Target, the HTH-type transcriptional regulator AdhR: MRISEAATISGLSADTIRYYEKSGLVPAIKRGPDRLRRFSPENIEWLTLLYWLRKTGMPMKEMRRFAELYRQGASSIPERKAVLLRHEVRLRERRADLDQCSKVLAYKIETYKKIEGDLS

Starting antibody Fv, with heavy and light chains each numbered sequentially: VH: QVQLVQSGAEVKKPGASVKVSCKGSGYYFRFFAYHWVRQAPGQRLEWIGEIIPQFGSTKYNQKFKGRVTLTVDISASTAYMELSSLRSEDTAVYYCARGPLPKFRYIGMDIWGQGTLVTVSS VL: DVVMTQSPLSLPVTPGEPASISCRSSQSLLSSDGNTYLNWYLQKPGQSPQLLIYGASNRASGVPDRFSGSGSGTDFTLKISRVEAEDVGVYYCMQSLQTPDTFGQGTKVEIK

The two are predicted to dock like this:
């Protein structure tokens, strides 16, 4: 697959994919005889995971650690799992915050409805 | 060529189950979402659900909850829809369709199978 | 569920004339991501549906430029600038913002 297809599937822009390769977040992408990048299915699955980890707030420092572990191969799987489990805790905490925010908004909206009714 | 090919027509009795297959070819199967949509005679299109092979995730229309199961076999590039406890009102043409992964879901279903007629009669 | 309402349900046309189909949703289809989750599909007689328009206004690949979509929020329109004989069939609007995805009733476009 070419970079445009990898971008469409993973959700990353082509520029972000190039940056991730340059900065070591992705293993070096193989090049074909035409010197264009050729993305394997495994490359695209990795890029897709990175997209969602970053989009959901994983710090760049942790993204780099995760990529370092990935390059170490299967021996690093326990540590990679620990990174993902820590991020899962972050996601649970963010969901709880969003739920609380929704309650605050509902209360405020109800307060404004009462004020509007009293002013009319 | 990019295509979805479905299994053939089925005739079933009330209470039975049906499993319709949908084989994708000409592209990497696992990088798309697979939707199931049905059309009863003279009725509108009705969305049944979606499965995303890469994430192992499903969404179902609550109307079918408990009766429909979506699965995939990535190695065979095939999606499946199983509908149980069939009723006469389940008589319809059943379509599978391919769509993009969630970021681009607003693009919709760009490739459709040919449809599978399921007839439920006593 | 988001209710999709099309009008008209039947639309006889003369070839070469324009056609216009309305679709209304019970809720806004504009997402916080800036995209509008409204598609138009055509089902020609005896065929599977085919994608015509996505994001309310973008033509799918291979769709002739006589087809155009417009609208925002809850009110959408599909226009065919000059209807051709090959355009006959049933047109559906569909929303995919909220589960379940839902279709309009369909608009049957037929010649004469």
């Amino acid at each position: 697959m070419r970079i445009s297809e990898a971008a469409t599937i993973s959700g990353l822009s082509a520029d972000t994919i190039r940056y991730y390769e340059k900065s070591g977040l992705v293993p070096a992408i193989k090049r074909g005889p035409d010197r264009l990048r050729r993305f394997s299915p495994e490359n695209i699955e990795w890029l897709t995971l990175l997209y969602w980890l970053r989009k959901t707030g994983m710090p760049m420092k942790e993204m780099r650690r995760f990529a370092e572990l990935y390059r170490q191969g299967a021996s690093s799987i326990p540590e990679r799992k620990a990174v993902l489990l820590r991020h899962e805790v972050r996601l649970r905490e963010r969901r709880a915050d969003l739920d609380q925010c929704s309650k605050v908004l509902a209360y405020k909206i109800e307060t404004y409805k009462k004020i509007e009714g009293d002013l009319s | 060529q990019v295509q979805l090919v479905q299994s053939g027509a089925e005739v079933k009795k009330p209470g039975a189950s049906v499993k319709v297959s949908c084989k994708g070819s000409g592209y990497y199967f696992r990088f798309f979402a697979y939707h199931w949509v049905r059309q009863a005679p003279g009725q509108r299109l009705e969305w049944i659900g979606e499965i995303i092979p890469q994430f192992g995730s499903t969404k179902y229309n609550q109307k079918f909850k408990g009766r429909v199961t979506l699965t995939v076999d990535i190695s065979a590039s095939t999606a499946y829809m199983e509908l149980s406890s069939l009723r006469s009102e389940d008589t319809a043409v059943y379509y599978c369709a391919r769509g993009p992964l969630p970021k681009f879901r607003y693009i919709g279903m760009d490739i459709w199978g040919q449809g599978t007629l399921v007839t439920v009669s006593s | 569920d988001v209710v999709m309402t099309q009008s008209p349900l039947s639309l006889p046309v003369t070839p070469g004339e324009p056609a216009s189909i309305s679709c209304r949703s019970s809720q806004s289809l504009l997402s916080s991501d800036g995209n509008t989750y409204l598609n138009w599909y055509l089902q020609k007689p005896g065929q599977s549906p085919q994608l015509l328009i996505y994001g309310a206004s973008n033509r799918a690949s291979g769709v002739p430029d006589r087809f155009s979509g417009s609208g925002s929020g809850t009110d959408f329109t599909l226009k065919i600038s000059r209807v051709e004989a090959e355009d006959v069939g049933v047109y559906y609007c569909m929303q995919s913002l909220q589960t379940p995805d839902t279709f309009g009733q369909g608009t049957k476009v037929e010649i004469k």

Every structure and every effect on binding described here was computed, not measured.

## Step 1: heavy F104S

Heavy F104S was predicted to be neutral, and the starting sequence remained the working design. In CDR-H3, heavy Phe104 had rested against target Thr8, which the serine only grazed. Losing the ring at no apparent cost suggested that its packing contributed little.

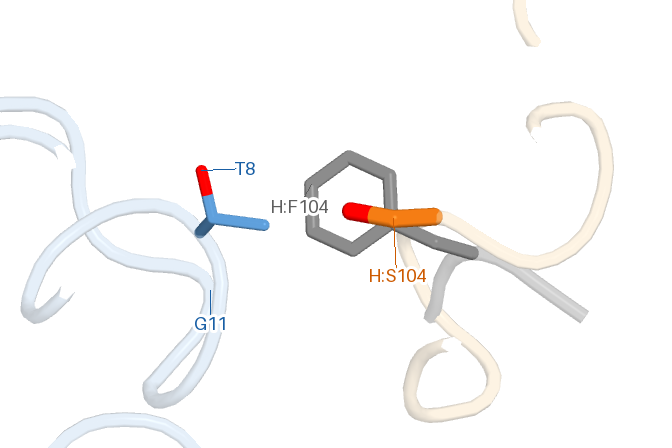
Heavy F104S beside target Thr8 and Gly11, with the old side chain in gray, the new one in orange and target residues in blue. Throughout, dashed lines are the polar contacts of just the one model drawn; the discussion ignores those that don't recur across predictions.

## Step 2: heavy L101E

With heavy L101E, the modelled interaction got weaker, and the mutation was dropped. Heavy Leu101 in CDR-H3 had made a hydrophobic contact with target Ile9, whereas the glutamate variant could not be placed reliably. A carboxylate is costly to strip of water and was probably a poor partner for that nonpolar side chain.

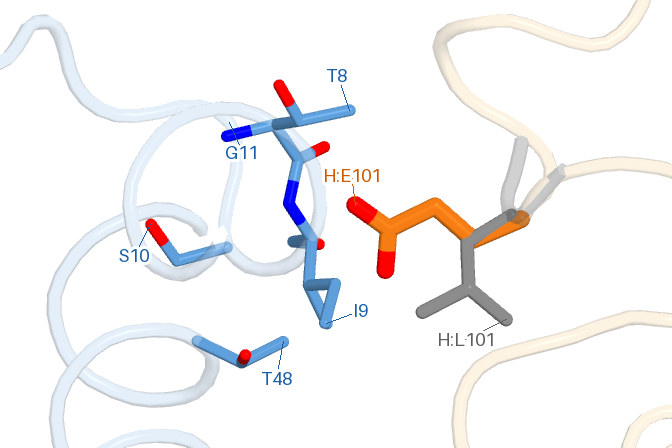
Heavy L101E, laid onto the earlier design's pose, near target Thr8, Ile9, Ser10, Gly11 and Thr48.

## Step 3: heavy F32Y/K103P

Heavy F32Y/K103P outperformed the working design in silico and replaced it. At heavy position 32 in CDR-H1, neither phenylalanine nor tyrosine touched the target consistently. In CDR-H3, heavy Pro103 kept the lysine's packing against target Gly11 and Tyr51 but gave up its hydrogen bond to the Gly11 backbone. Neighbouring heavy Phe104 gained contact with target Gly11. Proline may have stiffened the loop in a useful shape, although neither mutation was tested alone.

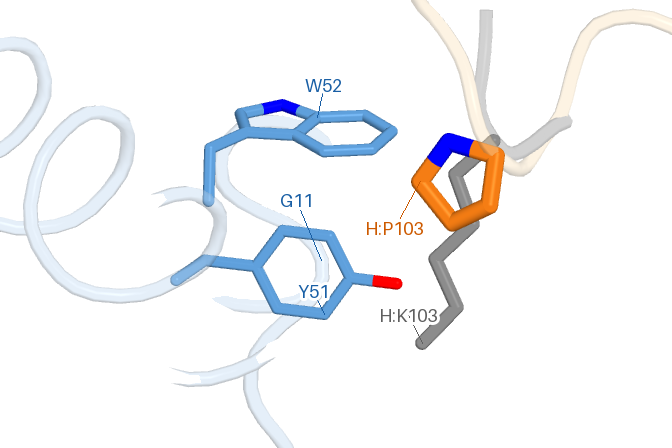
Heavy K103P with target Gly11, Tyr51 and Trp52.

## Step 4: heavy F31V

Heavy F31V was predicted to be strongly deleterious and was discarded. The ring of heavy Phe31 in CDR-H1 had nestled among target Met1, Ile9, Pro41, Ile44 and Glu45. No dependable pose emerged with valine. Though still hydrophobic, its short, branched side chain was probably unable to span this largely nonpolar patch.

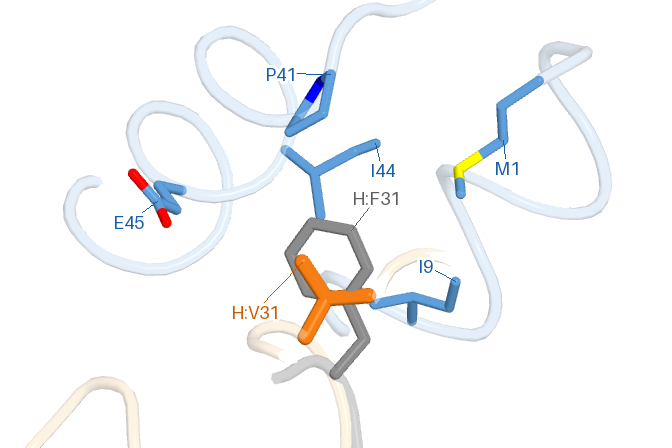
Heavy F31V among target Met1, Ile9, Pro41, Ile44 and Glu45.

## Step 5: heavy Q54R

The heavy Q54R variant underperformed by a wide margin in silico, so glutamine stayed. Heavy Gln54 in CDR-H2 had only brushed target Glu45 and Thr48, and the arginine's placement was uncertain. Such light contacts did not explain so large a loss. A nearby target glutamate was evidently no guarantee that an added positive charge would help.

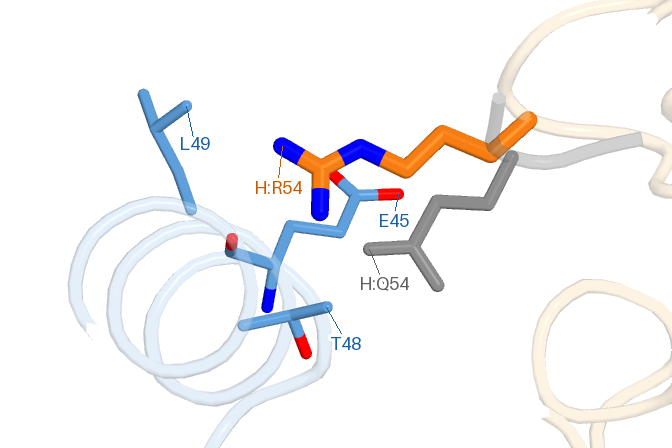
Heavy Q54R, superimposed on the earlier design's pose, near target Glu45, Thr48 and Leu49.

## Step 6: heavy P102M

Heavy P102M weakened the modelled interaction and was not kept. Heavy Pro102 in CDR-H3 had lain against target Trp52, while the methionine variant had no trustworthy pose. Proline packs well on aromatic rings and also restrains the backbone, so a flexible methionine may have sacrificed both advantages.

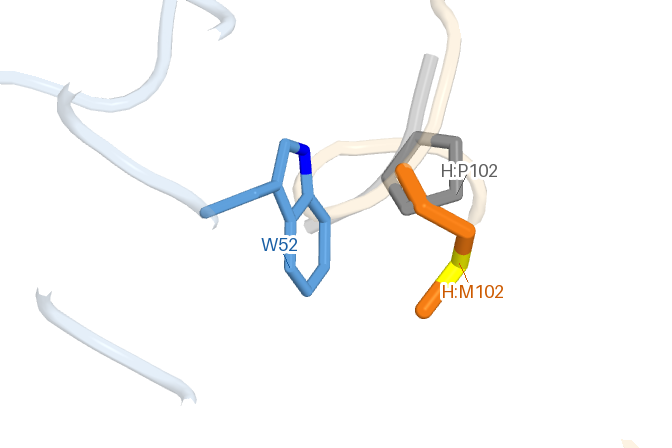
Heavy P102M next to target Trp52.

## Step 7: heavy Y28R/F31W

Together, heavy Y28R/F31W made the modelled interaction much weaker, leaving the working design unchanged. In CDR-H1, heavy Tyr28 had covered target Met1 and Pro41, both also touched by heavy Phe31. Neither replacement could be positioned with confidence. Tryptophan may have been too bulky, or arginine a poor substitute for an aromatic face, but their effects could not be separated.

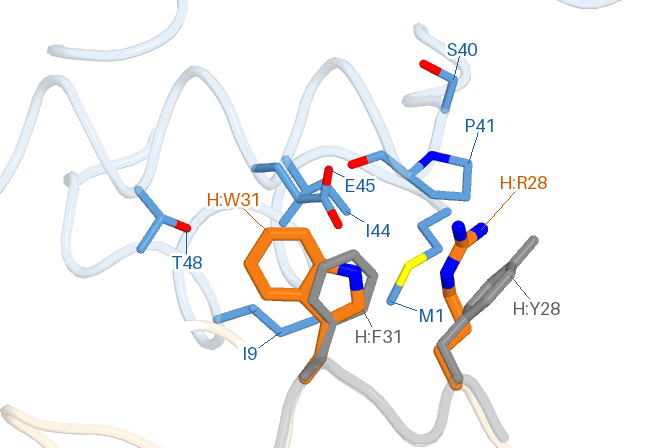
Heavy Y28R/F31W, laid onto the earlier design's pose, with target residues including Met1, Ile9, Pro41, Ile44 and Glu45.

## Step 8: heavy P102G/F104I

Heavy P102G/F104I was predicted to be deleterious and was set aside. Heavy Pro102 had contacted target Trp52, and heavy Phe104 had contacted target Thr8 and Gly11; the variant's contacts were unresolved. The result fitted the idea from step 6 that this proline was useful, although the isoleucine could also have been responsible.

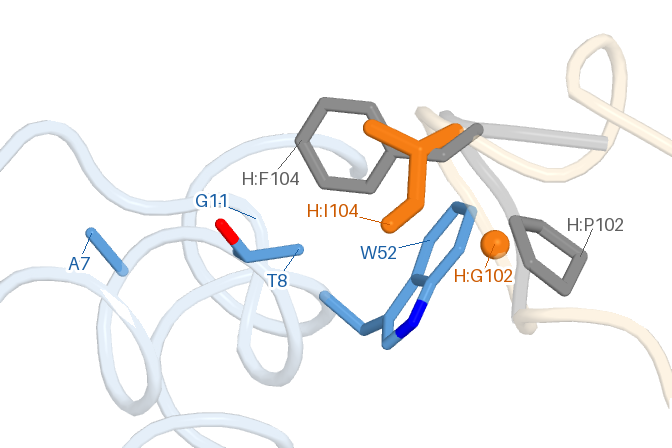
Heavy P102G/F104I with target Ala7, Thr8, Gly11 and Trp52.

## Step 9: heavy Y28W

Heavy Y28W underperformed in silico, and tyrosine was retained. The packing of heavy Tyr28 on target Met1 and Pro41 gave way to an uncertain pose. Being aromatic was apparently not enough here, perhaps because the larger indole fitted that surface less well.

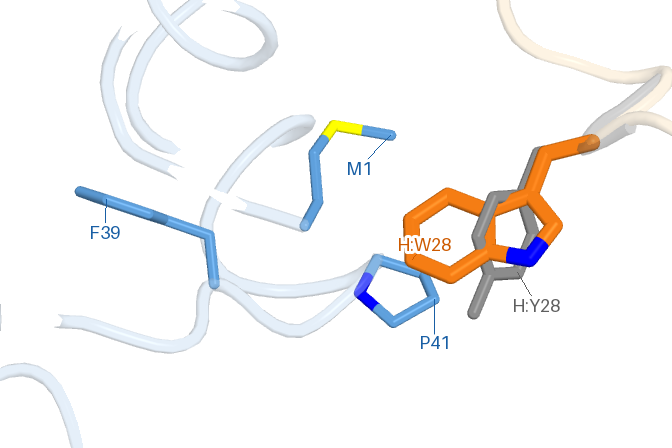
Heavy Y28W near target Met1, Phe39 and Pro41.

## Step 10: heavy L101P

With heavy L101P, the modelled interaction got much stronger, and the mutation entered the working design. By this stage heavy Leu101 only skimmed target Ile9, whereas the proline packed against it. Heavy Tyr32, carried since step 3, now hydrogen-bonded to target Glu5 and leaned on target Ile9. Heavy Pro100 also met target Thr8, while heavy Phe31 lost touch with target Met1.

The mutation completed a run of prolines from heavy position 100 to 103. This stiff segment plausibly seated both CDR-H3 and CDR-H1 better against the target helix bearing Glu5, Thr8 and Ile9. Unlike the glutamate of step 2, proline also kept the position nonpolar.

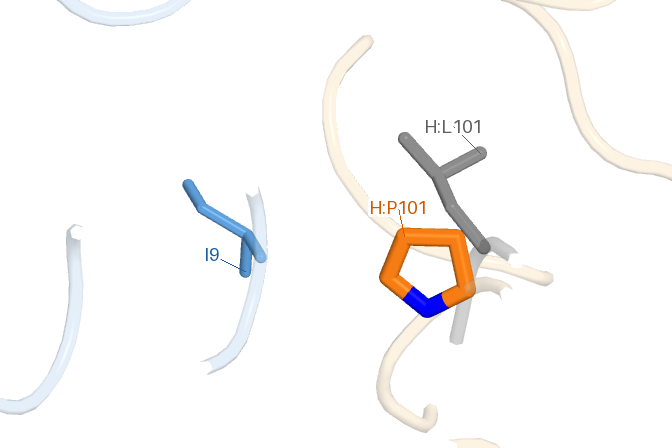
Heavy L101P beside target Ile9.

## Step 11: heavy R30S

Heavy R30S was predicted to be highly deleterious and was rejected. Heavy Arg30 in CDR-H1 had formed a salt bridge with target Glu45, and serine made no lasting contact in its place. Since serine has neither the charge nor the reach for that pairing, the missing bridge was the likely cause.

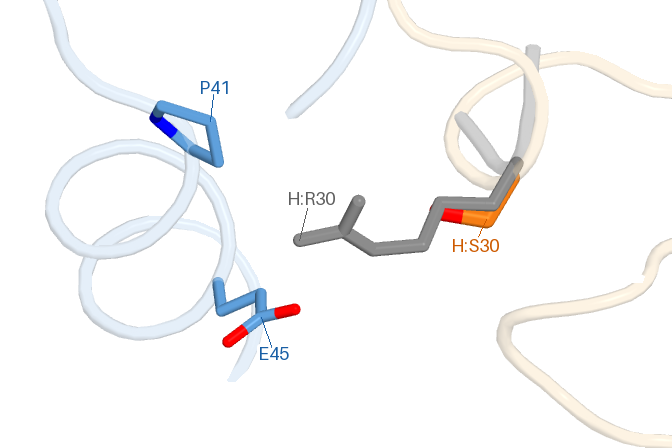
Heavy R30S with target Pro41 and Glu45.

## Step 12: heavy P101G/P103K

The heavy P101G/P103K variant greatly underperformed in silico, so both prolines stayed. Heavy Lys103 recovered the hydrogen bond to the target Gly11 backbone and still lay against target Gly11 and Tyr51, but heavy Gly101 no longer engaged target Ile9. Heavy Tyr32 lost its hold on target Glu5 and Ile9, as did heavy Pro100 on target Thr8.

Contacts gained by heavy Phe31 with target Met1 and by heavy Phe55 with target Trp52 did not compensate. The reversal of the step 10 contacts pointed toward the flexible glycine, though the lysine's share was not isolated.

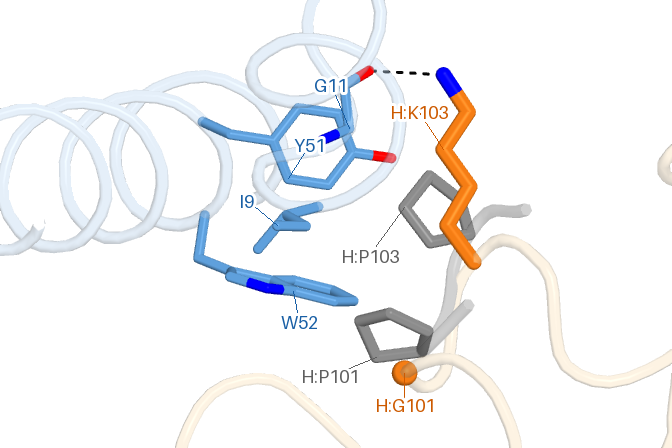
Heavy P101G/P103K with target Ile9, Gly11, Tyr51 and Trp52.

## Step 13: heavy Y28F/Y32P

Heavy Y28F/Y32P sharply weakened the modelled interaction and was not carried forward. Heavy Tyr28 had rested on target Met1 and Pro41, and heavy Tyr32 had engaged target Glu5 and Ile9. Neither new residue could be located reliably. Proline cannot donate the tyrosine's hydrogen bond and may have distorted CDR-H1, but a cost from removing the hydroxyl of heavy Tyr28 could not be excluded.

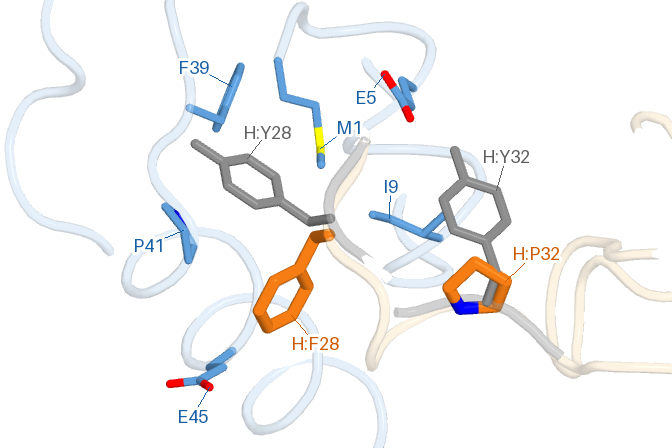
Heavy Y28F/Y32P, superimposed on the earlier design's pose, with target residues including Met1, Glu5, Ile9 and Pro41.

## Step 14: heavy F104N

Heavy F104N was predicted to be beneficial and joined the working design. The phenylalanine's packing on target Thr8 and Gly11 was exchanged for a hydrogen bond from heavy Asn104 to the target Thr8 backbone, and heavy Pro103 gained contact with target Trp52. An amide can donate to the backbone carbonyls left exposed near a helix end. The shorter serine of step 1 may have lacked the reach, though it was tested in an earlier version of the loop.

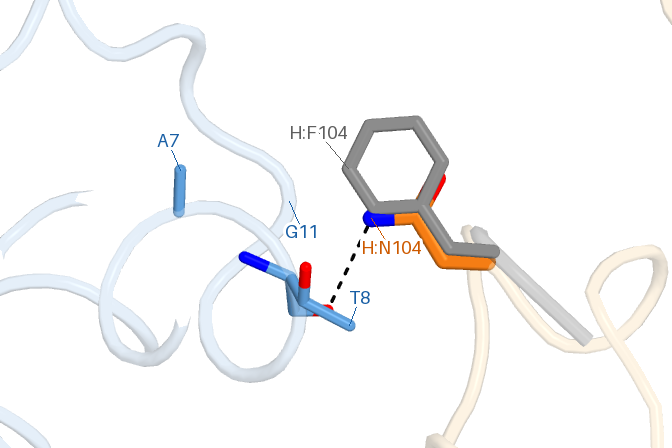
Heavy F104N beside target Ala7, Thr8 and Gly11.

## Final design and what the predictions favor

The best design carried heavy F32Y/L101P/K103P/F104N with an unchanged light chain. It far outperformed the start in silico, and its interface was predicted with confidence.

Final sequence: VH: QVQLVQSGAEVKKPGASVKVSCKGSGYYFRFYAYHWVRQAPGQRLEWIGEIIPQFGSTKYNQKFKGRVTLTVDISASTAYMELSSLRSEDTAVYYCARGPPPPNRYIGMDIWGQGTLVTVSS VL: DVVMTQSPLSLPVTPGEPASISCRSSQSLLSSDGNTYLNWYLQKPGQSPQLLIYGASNRASGVPDRFSGSGSGTDFTLKISRVEAEDVGVYYCMQSLQTPDTFGQGTKVEIK

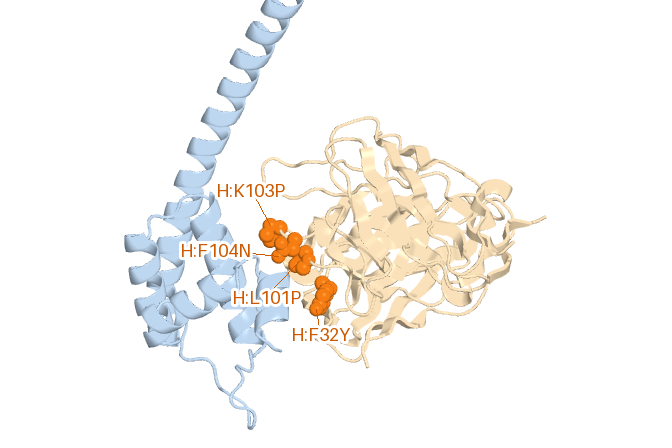
The whole final complex, with the target in pale blue, the binder in pale orange and side chains that differ from the start as orange spheres.

The predictions favor an interface carried by CDR-H1 and CDR-H3. In CDR-H1, they call for heavy Tyr28 over target Met1 and Pro41, positively charged heavy Arg30 opposite target Glu45, and the ring of heavy Phe31 against target Ile9, Pro41, Ile44 and Glu45. Heavy Tyr32 adds a hydroxyl for target Glu5 and a ring for target Ile9. In CDR-H2, heavy Phe55 rests on target Thr48, though it was never varied.

In CDR-H3, they favor compact, rigid prolines at heavy positions 100 to 103, lying along target Thr8, Ile9, Gly11, Tyr51 and Trp52, followed by an amide at heavy 104 that bonds to the target backbone. They argue against shrinking heavy Phe31, enlarging heavy Tyr28, removing the salt bridge, placing glutamate at heavy 101 or arginine at heavy 54, and trading the prolines for flexible residues.